Antibody design against a CUB domain of human cubilin

The starting design is an antibody Fv, a pair of heavy and light variable domains, with no reliably predicted position on its target, a CUB domain of human cubilin.

Target sequence: CGGVFNFSSGIITSPAYSYADYPNDMHCLYTITVSDDKVIELKFSDFDVVPSTSCSHDYLAIYDGANTSDPLLGKFCGSKRPPNVKSSNNSMLLVFKTDSFQTAKGWKMSFRQT

Starting design: VH: EVQLVQSGAEVKKPGSSVKVSCKASGGTYRYLYSSWVRQAPGQGLEWMGGINTHSGKANYAQKFQGRVTITADESTSTAYMELSSLRSEDTAVYYCAREFRIGGTRTASWGQGTLVTVSS VL: NFMLTQPHSVSESPGKTVTISCTRSSGDEDFVSGYWYQQRPGSAPTTVIYRDDKRPSGVPDRFSGSIDSSSNSASLTISGLKTEDEADYYCQSADYPNKVQVFGGGTKLTVL

The two are predicted to dock like this:
Amino acid sequence: CGGVFNFSSGIITSPAYSYADYPNDMHCLYTITVSDDKVIELKFSDFDVVPSTSCSHDYLAIYDGANTSDPLLGKFCGSKRPPNVKSSNNSMLLVFKTDSFQTAKGWKMSFRQT
Amino acid sequence: EVQLVQSGAEVKKPGSSVKVSCKASGGTYRYLYSSWVRQAPGQGLEWMGGINTHSGKANYAQKFQGRVTITADESTSTAYMELSSLRSEDTAVYYCAREFRIGGTRTASWGQGTLVTVSS
Amino acid sequence: NFMLTQPHSVSESPGKTVTISCTRSSGDEDFVSGYWYQQRPGSAPTTVIYRDDKRPSGVPDRFSGSIDSSSNSASLTISGLKTEDEADYYCQSADYPNKVQVFGGGTKLTVL
Repeated sequence: CGGVFNFSSGIITSPAYSYADYPNDMHCLYTITVSDDKVIELKFSDFDVVPSTSCSHDYLAIYDGANTSDPLLGKFCGSKRPPNVKSSNNSMLLVFKTDSFQTAKGWKMSFRQT
Repeated sequence: EVQLVQSGAEVKKPGSSVKVSCKASGGTYRYLYSSWVRQAPGQGLEWMGGINTHSGKANYAQKFQGRVTITADESTSTAYMELSSLRSEDTAVYYCAREFRIGGTRTASWGQGTLVTVSS
Repeated sequence: NFMLTQPHSVSESPGKTVTISCTRSSGDEDFVSGYWYQQRPGSAPTTVIYRDDKRPSGVPDRFSGSIDSSSNSASLTISGLKTEDEADYYCQSADYPNKVQVFGGGTKLTVL
């Protein structure tokens, strides 16, 4: 799971999105890189990730840069669609982690350079 | 509409085992989760365990750990619950409860229940 | 482990609104997700709310669920009560440390 996305725009979904729930025990890393002088905007069309206190079990975390040491733009779980997320530079890292217990529909998002 | 049909009522002796089946039918769907819940006469609902049918991972209530085994066979659309070392207090109606995805729509169904009577 | 506490019974008149509470005892996790089931006398249960506020296909929109983390509780609200809503109602939530599900004791709803 995961991938490297060196495109000006695209669509990314969680594993098995729409035809099954996302699998247990996933640790998926999605790196997005756009043109040097552009930033990245994410827009969610669907989001359903098992809720937990502080999203401590299943979550989608979004970092402003290519590493988990870069600033956290947001960490999301639950069934409410996240707001649009915008990077400060030309790269972004998404980390989708799931535990061994419950699953849900997953997520679908688009990205574009701006 | 997804229909869940469980195996028939059983009368068992103490110390024996029972295996209840739960078959799903009714169109094209994707399994999400399957649970087993029992209800003793005059009592509330009690969760026994469940299985993620895609991953095959099962979890069990502590009370039943070691006595219950939950499995699923996606090729036959059937989930199973086996309870061993039966006692009189295991007399109950046993329900399967399953969640499905049909296209983009989540649905949830319960089987009709299976009465298991444990008596000498 | 934690417990889910429901009122033993509630009653209300047809056409009115009732709210059934489900309070989680203190523990390692807050109440962040829950299910609600309806069981009419002599029948199998049916799911009316899953994953906090979602309705399965076929459940009327007069059934709604909510979570209140400040009171560590979930609620099932039934508006426009009908006599067919008379049933036992059970909440369920996950015990994440133990990876199990916990049921509330049930609430008998009487529609007078």

All structures and binding outcomes here come from computation, not from measurement. Binder residues carry H: or L: for the heavy or light chain and are numbered sequentially along each chain; residues without a prefix belong to the target. Each round makes changes to the parent sequence, the best design so far, and is compared with it.

Problem 1. What does L:E29T, in CDR-L1, do to binding?

Solution. The variant is predicted to bind more weakly, with some doubt, and the parent sequence stays. Threonine removes a negative charge and shortens the side chain, but neither design can be placed reliably on the target, so no contact explains the result.

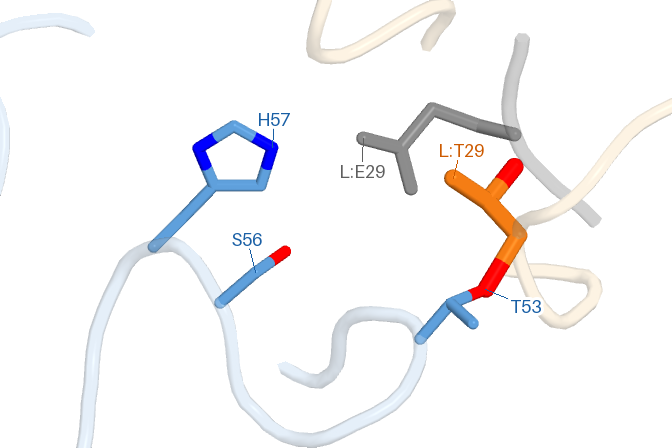
L:E29T near target Thr53, Ser56 and His57, with the old side chain gray, the new one orange and target residues blue. These views use one predicted model apiece and draw its polar contacts as dashes; the text goes by what most predictions agree on, which may be fewer bonds.

Problem 2. How does H:G104S+L:V32G, in CDR-H3 and CDR-L1, compare with the parent sequence?

Solution. Predicted binding is probably weaker, so both changes are dropped. One loop loses a flexible glycine, while the other gains one at the cost of a hydrophobic side chain. The binding position remains uncertain, leaving the cause open.

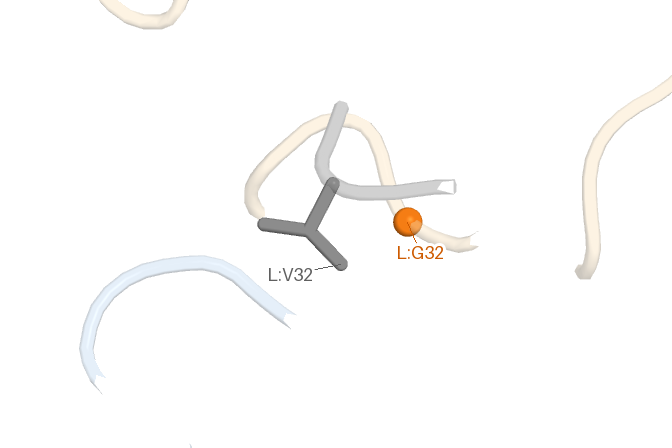
L:V32G with the old binder laid onto the new pose and no target residue close enough to draw.

Problem 3. What follows from H:N52S+L:R51S, which puts serine into both CDR-H2 and CDR-L2?

Solution. This pair is predicted to bind more weakly and is not kept. Serine has less reach for hydrogen bonding than asparagine or arginine, and it lacks arginine's charge. Either loss could matter, but there is no dependable complex in which to check.

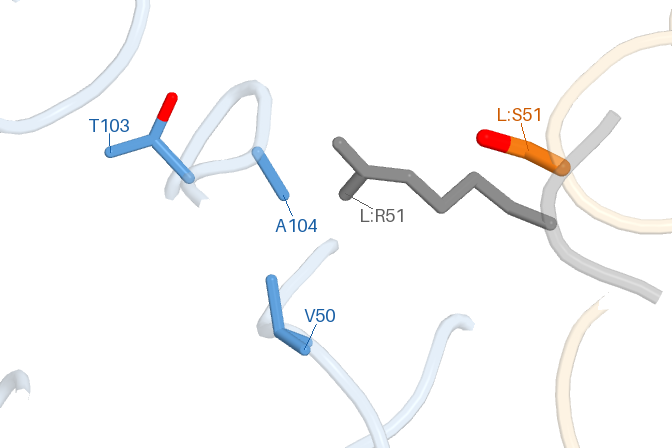
L:R51S with target Val50, Thr103 and Ala104.

Problem 4. What is the effect of L:D52W in CDR-L2?

Solution. Weaker binding is predicted, and the aspartate stays. Exchanging a small acid for a bulky aromatic group leaves the antibody without a settled position, so contacts offer no explanation.

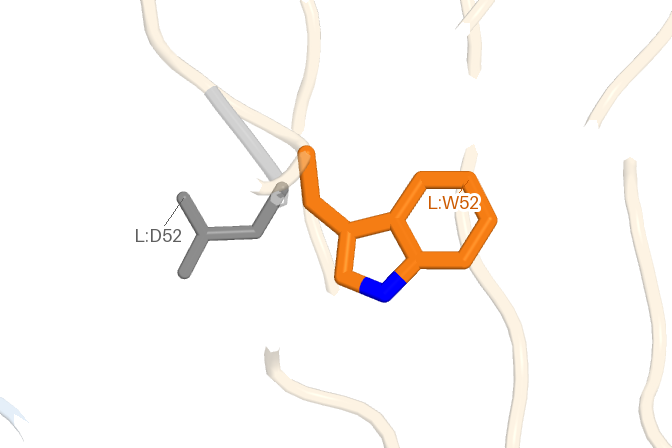
L:D52W with the old binder laid onto the new pose and no target residue within drawing range.

Problem 5. How does the design fare with L:S33Y in CDR-L1?

Solution. It is predicted to bind far more tightly and becomes the parent sequence. The antibody now takes up a credible position, with L:Tyr33 resting against target Val50 and Pro51. These nonpolar loop residues offer a surface that an aromatic ring can cover and a small serine cannot. The gain belongs to this single change, plausibly because the ring anchors the light chain.

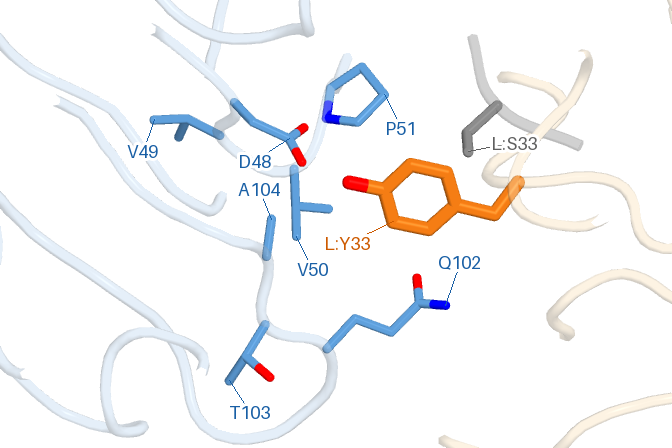
L:S33Y among target residues including Val50, Pro51 and Gln102.

Problem 6. What happens when CDR-L3 receives L:A94V+L:Y96L?

Solution. The variant is predicted to bind more tightly, and both changes are carried forward. Before, L:Ala94 lies against target Phe101, while L:Tyr96 contacts His57, Asp99, Phe101 and Gln102 and hydrogen-bonds to Asp99. Afterwards, L:Val94 meets Gln102, and L:Leu96 gives up Asp99, keeps the other partners and adds Val50 and Ser52. Elsewhere, H:Arg101 gains contact with Ala20, and L:Arg51 forms a hydrogen bond to Gln102.

Leucine may fit between these target loops well enough to outweigh the lost hydrogen bond, although its contribution cannot be separated from the valine's.

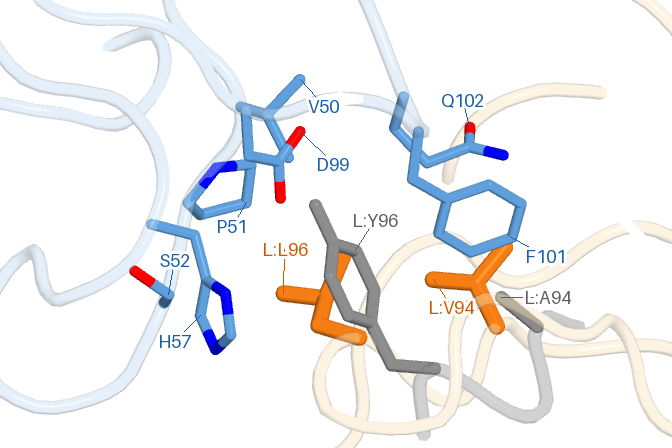
L:A94V+L:Y96L with target residues including Val50, Ser52, His57, Asp99, Phe101 and Gln102.

Problem 7. What does H:G104S+H:T105K do in CDR-H3?

Solution. Predicted binding is essentially unchanged, so the parent sequence stays. Neither original residue has a steady partner on the target. H:Ser104 only grazes Lys105, and H:Lys105 makes no lasting contact. In CDR-H1, H:Thr28 gains Tyr19 and H:Tyr31 gains Ala16 and Ala20, while H:Arg30 leaves Ala20 and H:Leu32 leaves Asp21. These shifts may roughly cancel.

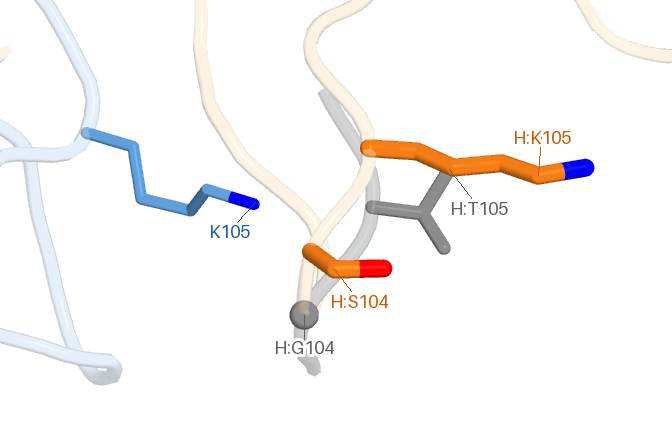
H:G104S+H:T105K with target Lys105.

Problem 8. How does H:G103N+L:N98R, in CDR-H3 and CDR-L3, affect binding?

Solution. The design is predicted to bind more weakly and is set aside. H:Gly103 brushes target Ser18, whereas the asparagine has no steady contact; neither residue at L:98 has one. H:Tyr31 picks up Ala20 and L:Val94 picks up Phe101, but H:Arg30 loses Ala20 and H:Leu32 loses Asp21. The cost may be indirect, through loop shape, and this round alone cannot assign it to either change.

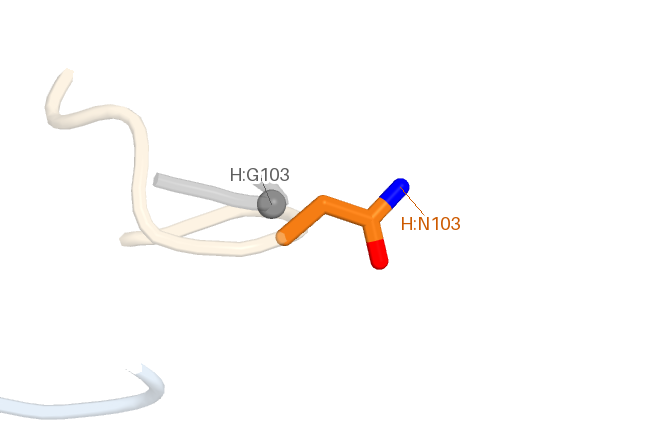
H:G103N, with no target residue near enough to draw.

Problem 9. What is the result of L:Y33I+L:K99Y, in CDR-L1 and CDR-L3?

Solution. Binding is predicted to be far weaker, and neither change is kept. In the parent sequence, L:Tyr33 covers Val50 and Pro51, while L:Lys99 hydrogen-bonds to Ser100 and lies against Phe101. The variant can no longer be placed with confidence. Isoleucine is hydrophobic but lacks a broad, flat ring, which fits the idea from round 5 that the ring serves as an anchor. Replacing the lysine could also account for some or all of the loss.

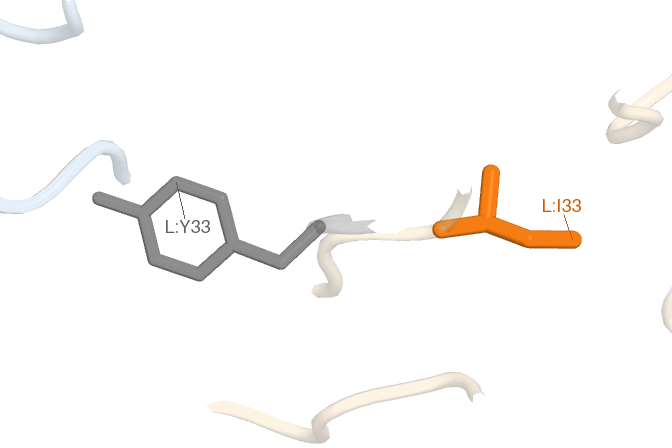
L:Y33I with the old binder laid onto the new pose and no target residue close enough to show.

Problem 10. How does H:R30A+H:N59I, in CDR-H1 and CDR-H2, turn out?

Solution. It is predicted to bind more weakly, so the parent sequence stands. Both positions keep their partners, Ala20 for H:30 and Phe101 for H:59, so their own contacts do not explain the drop. Elsewhere, H:Tyr31 gains Ala16, Ala20 and Pro23, but H:Leu32 leaves Asp21 and H:Ser55 loses its hydrogen bond to Asn24. The heavy chain may sit less favorably against these polar residues despite the new nonpolar contacts.

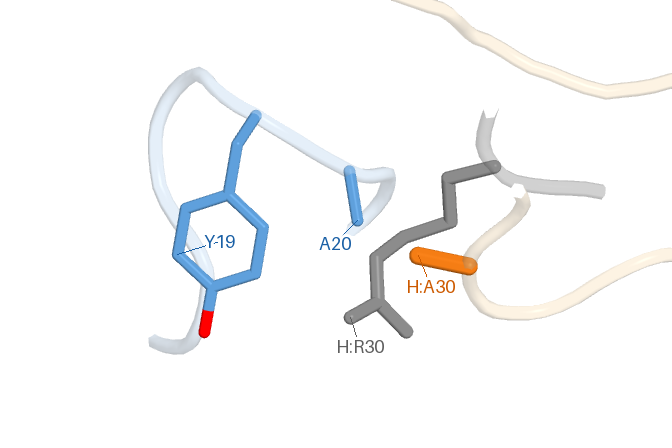
H:R30A with target Tyr19 and Ala20.

Problem 11. What comes of H:R101E+L:Q101L, in CDR-H3 and CDR-L3?

Solution. The prediction leans toward weaker binding, and the pair is dropped. H:Arg101 forms a salt bridge with Asp21 and lies against Tyr19, Ala20 and Lys105; glutamate holds none of these. At L:101, both side chains merely skim Phe101 and Gln102.

New hydrogen bonds join H:Arg30 to the Tyr19 backbone and L:Asp30 to Thr53, and H:His54 meets Ala20. Meanwhile, H:Leu32 loses Asp21, H:Asn52 loses its bond to Asn24, and L:Leu96 loses Phe101. Reversing the charge that faces acidic Asp21 is a plausible cause, though it is not tested alone.

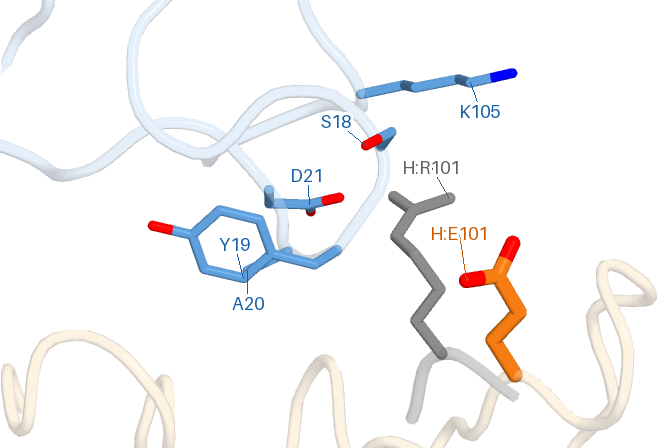
H:R101E with target Ser18, Tyr19, Ala20, Asp21 and Lys105.

Problem 12. What does the CDR-H3 change H:G104S do by itself?

Solution. It is predicted to bind more weakly, though not with certainty, and glycine stays. The glycine has no steady contact, and serine adds only a faint one with Ser18. L:Glu29 gains a hydrogen bond to His57, Phe101 contact passes from L:Leu96 to L:Val94, and the bond from H:Ser55 to Asn24 disappears. Taken with rounds 2 and 7, this suggests that serine offers little here.

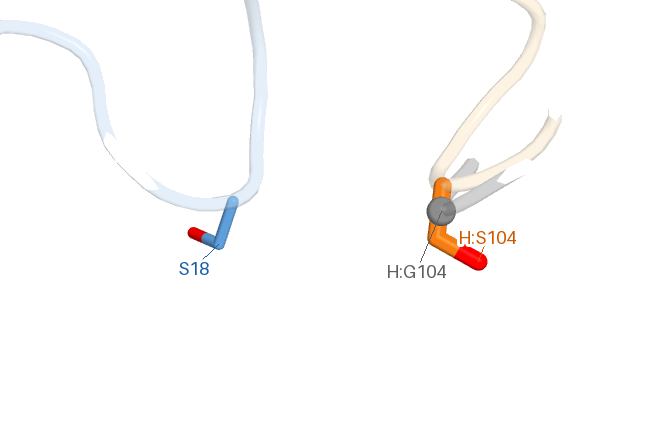
H:G104S with target Ser18.

Problem 13. And what does its neighbor H:G103N do alone?

Solution. This variant is predicted to bind far more weakly and is discarded. Both glycine and asparagine only graze Ser18, so direct contact does not explain the size of the loss. H:Tyr31 gains Ala16, Tyr19 and Ala20, while H:Arg30 loses Ala20, H:Leu32 loses Asp21 and H:Ser55 loses its bond to Asn24.

Glycine allows backbone shapes and close approaches that larger residues restrict, so CDR-H3 may need it to seat the heavy chain. The similar shift in round 8 supports that reading.

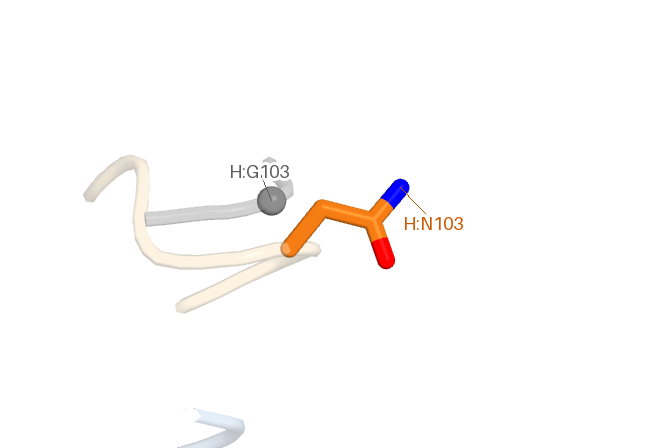
H:G103N as a single change, with no target residue close enough to draw.

Problem 14. What is the effect of H:L32Y+H:R106Y, which places tyrosines in CDR-H1 and CDR-H3?

Solution. Weaker binding is predicted, and the parent sequence is retained. H:Leu32 sits against Ala20 and Asp21, and H:Arg106 forms a salt bridge with Asp21; neither tyrosine keeps a steady contact. L:Arg51 trades its hydrogen bond to Gln102 for a salt bridge with Asp21, and H:Tyr31 gains Tyr19 and Ala20, while H:Arg30 loses Ala20 and H:Asn52 its bond to Asn24. Neutral rings seem a poor match for this acidic spot, though the two changes cannot be judged separately.

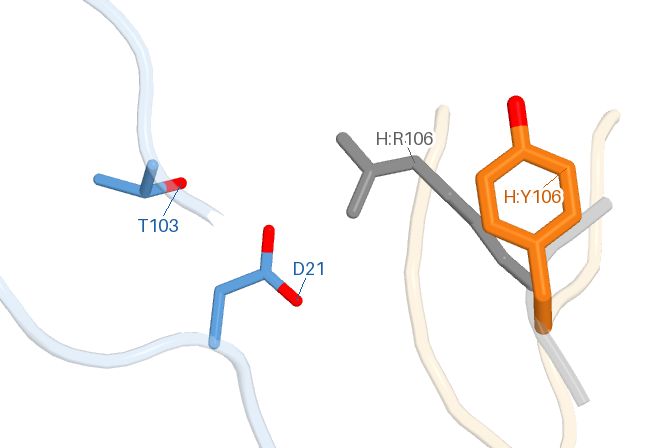
H:R106Y with target Asp21 and Thr103.

Problem 15. How does H:S55G+L:P97D, in CDR-H2 and CDR-L3, compare with the parent sequence?

Solution. It is predicted to bind more tightly, and both changes are kept. H:Ser55 touches and hydrogen-bonds to Asn24, which glycine gives up. L:Pro97 simply rests against His57, whereas aspartate hydrogen-bonds to it. H:Asn52 also gains a bond to the Phe101 backbone and L:Tyr33 reaches Gln102, while H:Arg30 and H:Arg101 leave Ala20. A carboxylate suits histidine, and glycine may let CDR-H2 settle differently, but either change could carry the gain.

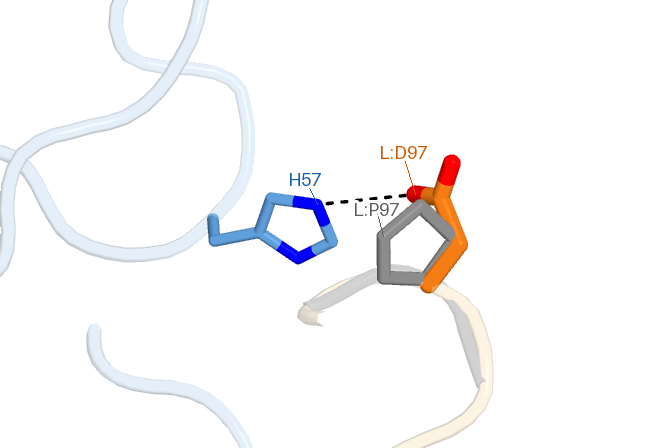
L:P97D with target His57.

The best design overall combines H:S55G+L:S33Y+L:A94V+L:Y96L+L:P97D. It is predicted to bind far more tightly than the starting design, with moderate confidence in the modelled interface.

Final design: VH: EVQLVQSGAEVKKPGSSVKVSCKASGGTYRYLYSSWVRQAPGQGLEWMGGINTHGGKANYAQKFQGRVTITADESTSTAYMELSSLRSEDTAVYYCAREFRIGGTRTASWGQGTLVTVSS VL: NFMLTQPHSVSESPGKTVTISCTRSSGDEDFVYGYWYQQRPGSAPTTVIYRDDKRPSGVPDRFSGSIDSSSNSASLTISGLKTEDEADYYCQSVDLDNKVQVFGGGTKLTVL

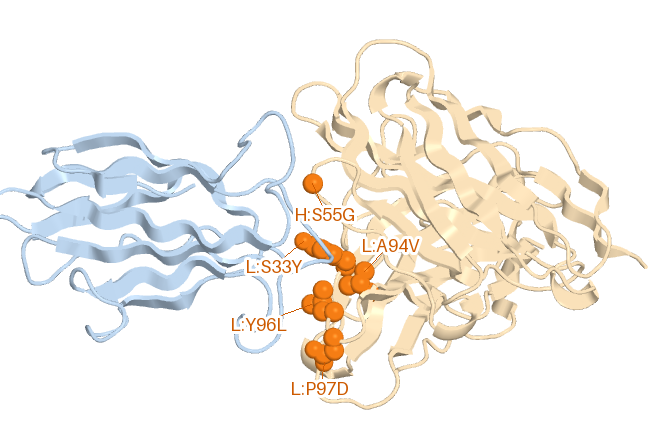
The whole final complex, with the target pale blue, the binder pale orange and side chains that differ from the start as orange spheres.

Against this target, the predictions favor a light chain that covers the loop surface around Val50, Pro51, Phe101 and Gln102. The clearest evidence is for tyrosine at L:33. Aliphatic side chains at L:94 and L:96, favored as a pair, extend that coverage, alongside L:Val32 at Pro51 and both L:Lys99 and H:Asn59 at Phe101.

Polar partners complete the modelled interface. Positive H:Arg101 and H:Arg106 pair with Asp21, with H:Leu32 beside it. Hydrogen bonds join H:Asn52 to Asn24 and the Phe101 backbone, L:Arg51 to Gln102 and the Thr103 backbone, and L:Glu29 and the L:Asp30 backbone to Thr53. Aspartate at L:97 bonds to His57 and is favored together with glycine at H:55.

The predictions argue for keeping glycine at H:103 and probably at H:104, and against tryptophan at L:52. On the less direct evidence of paired changes, they also discourage removing the ring at L:33, shortening H:Asn52 and L:Arg51, or replacing the arginines that face Asp21 with acidic or aromatic residues.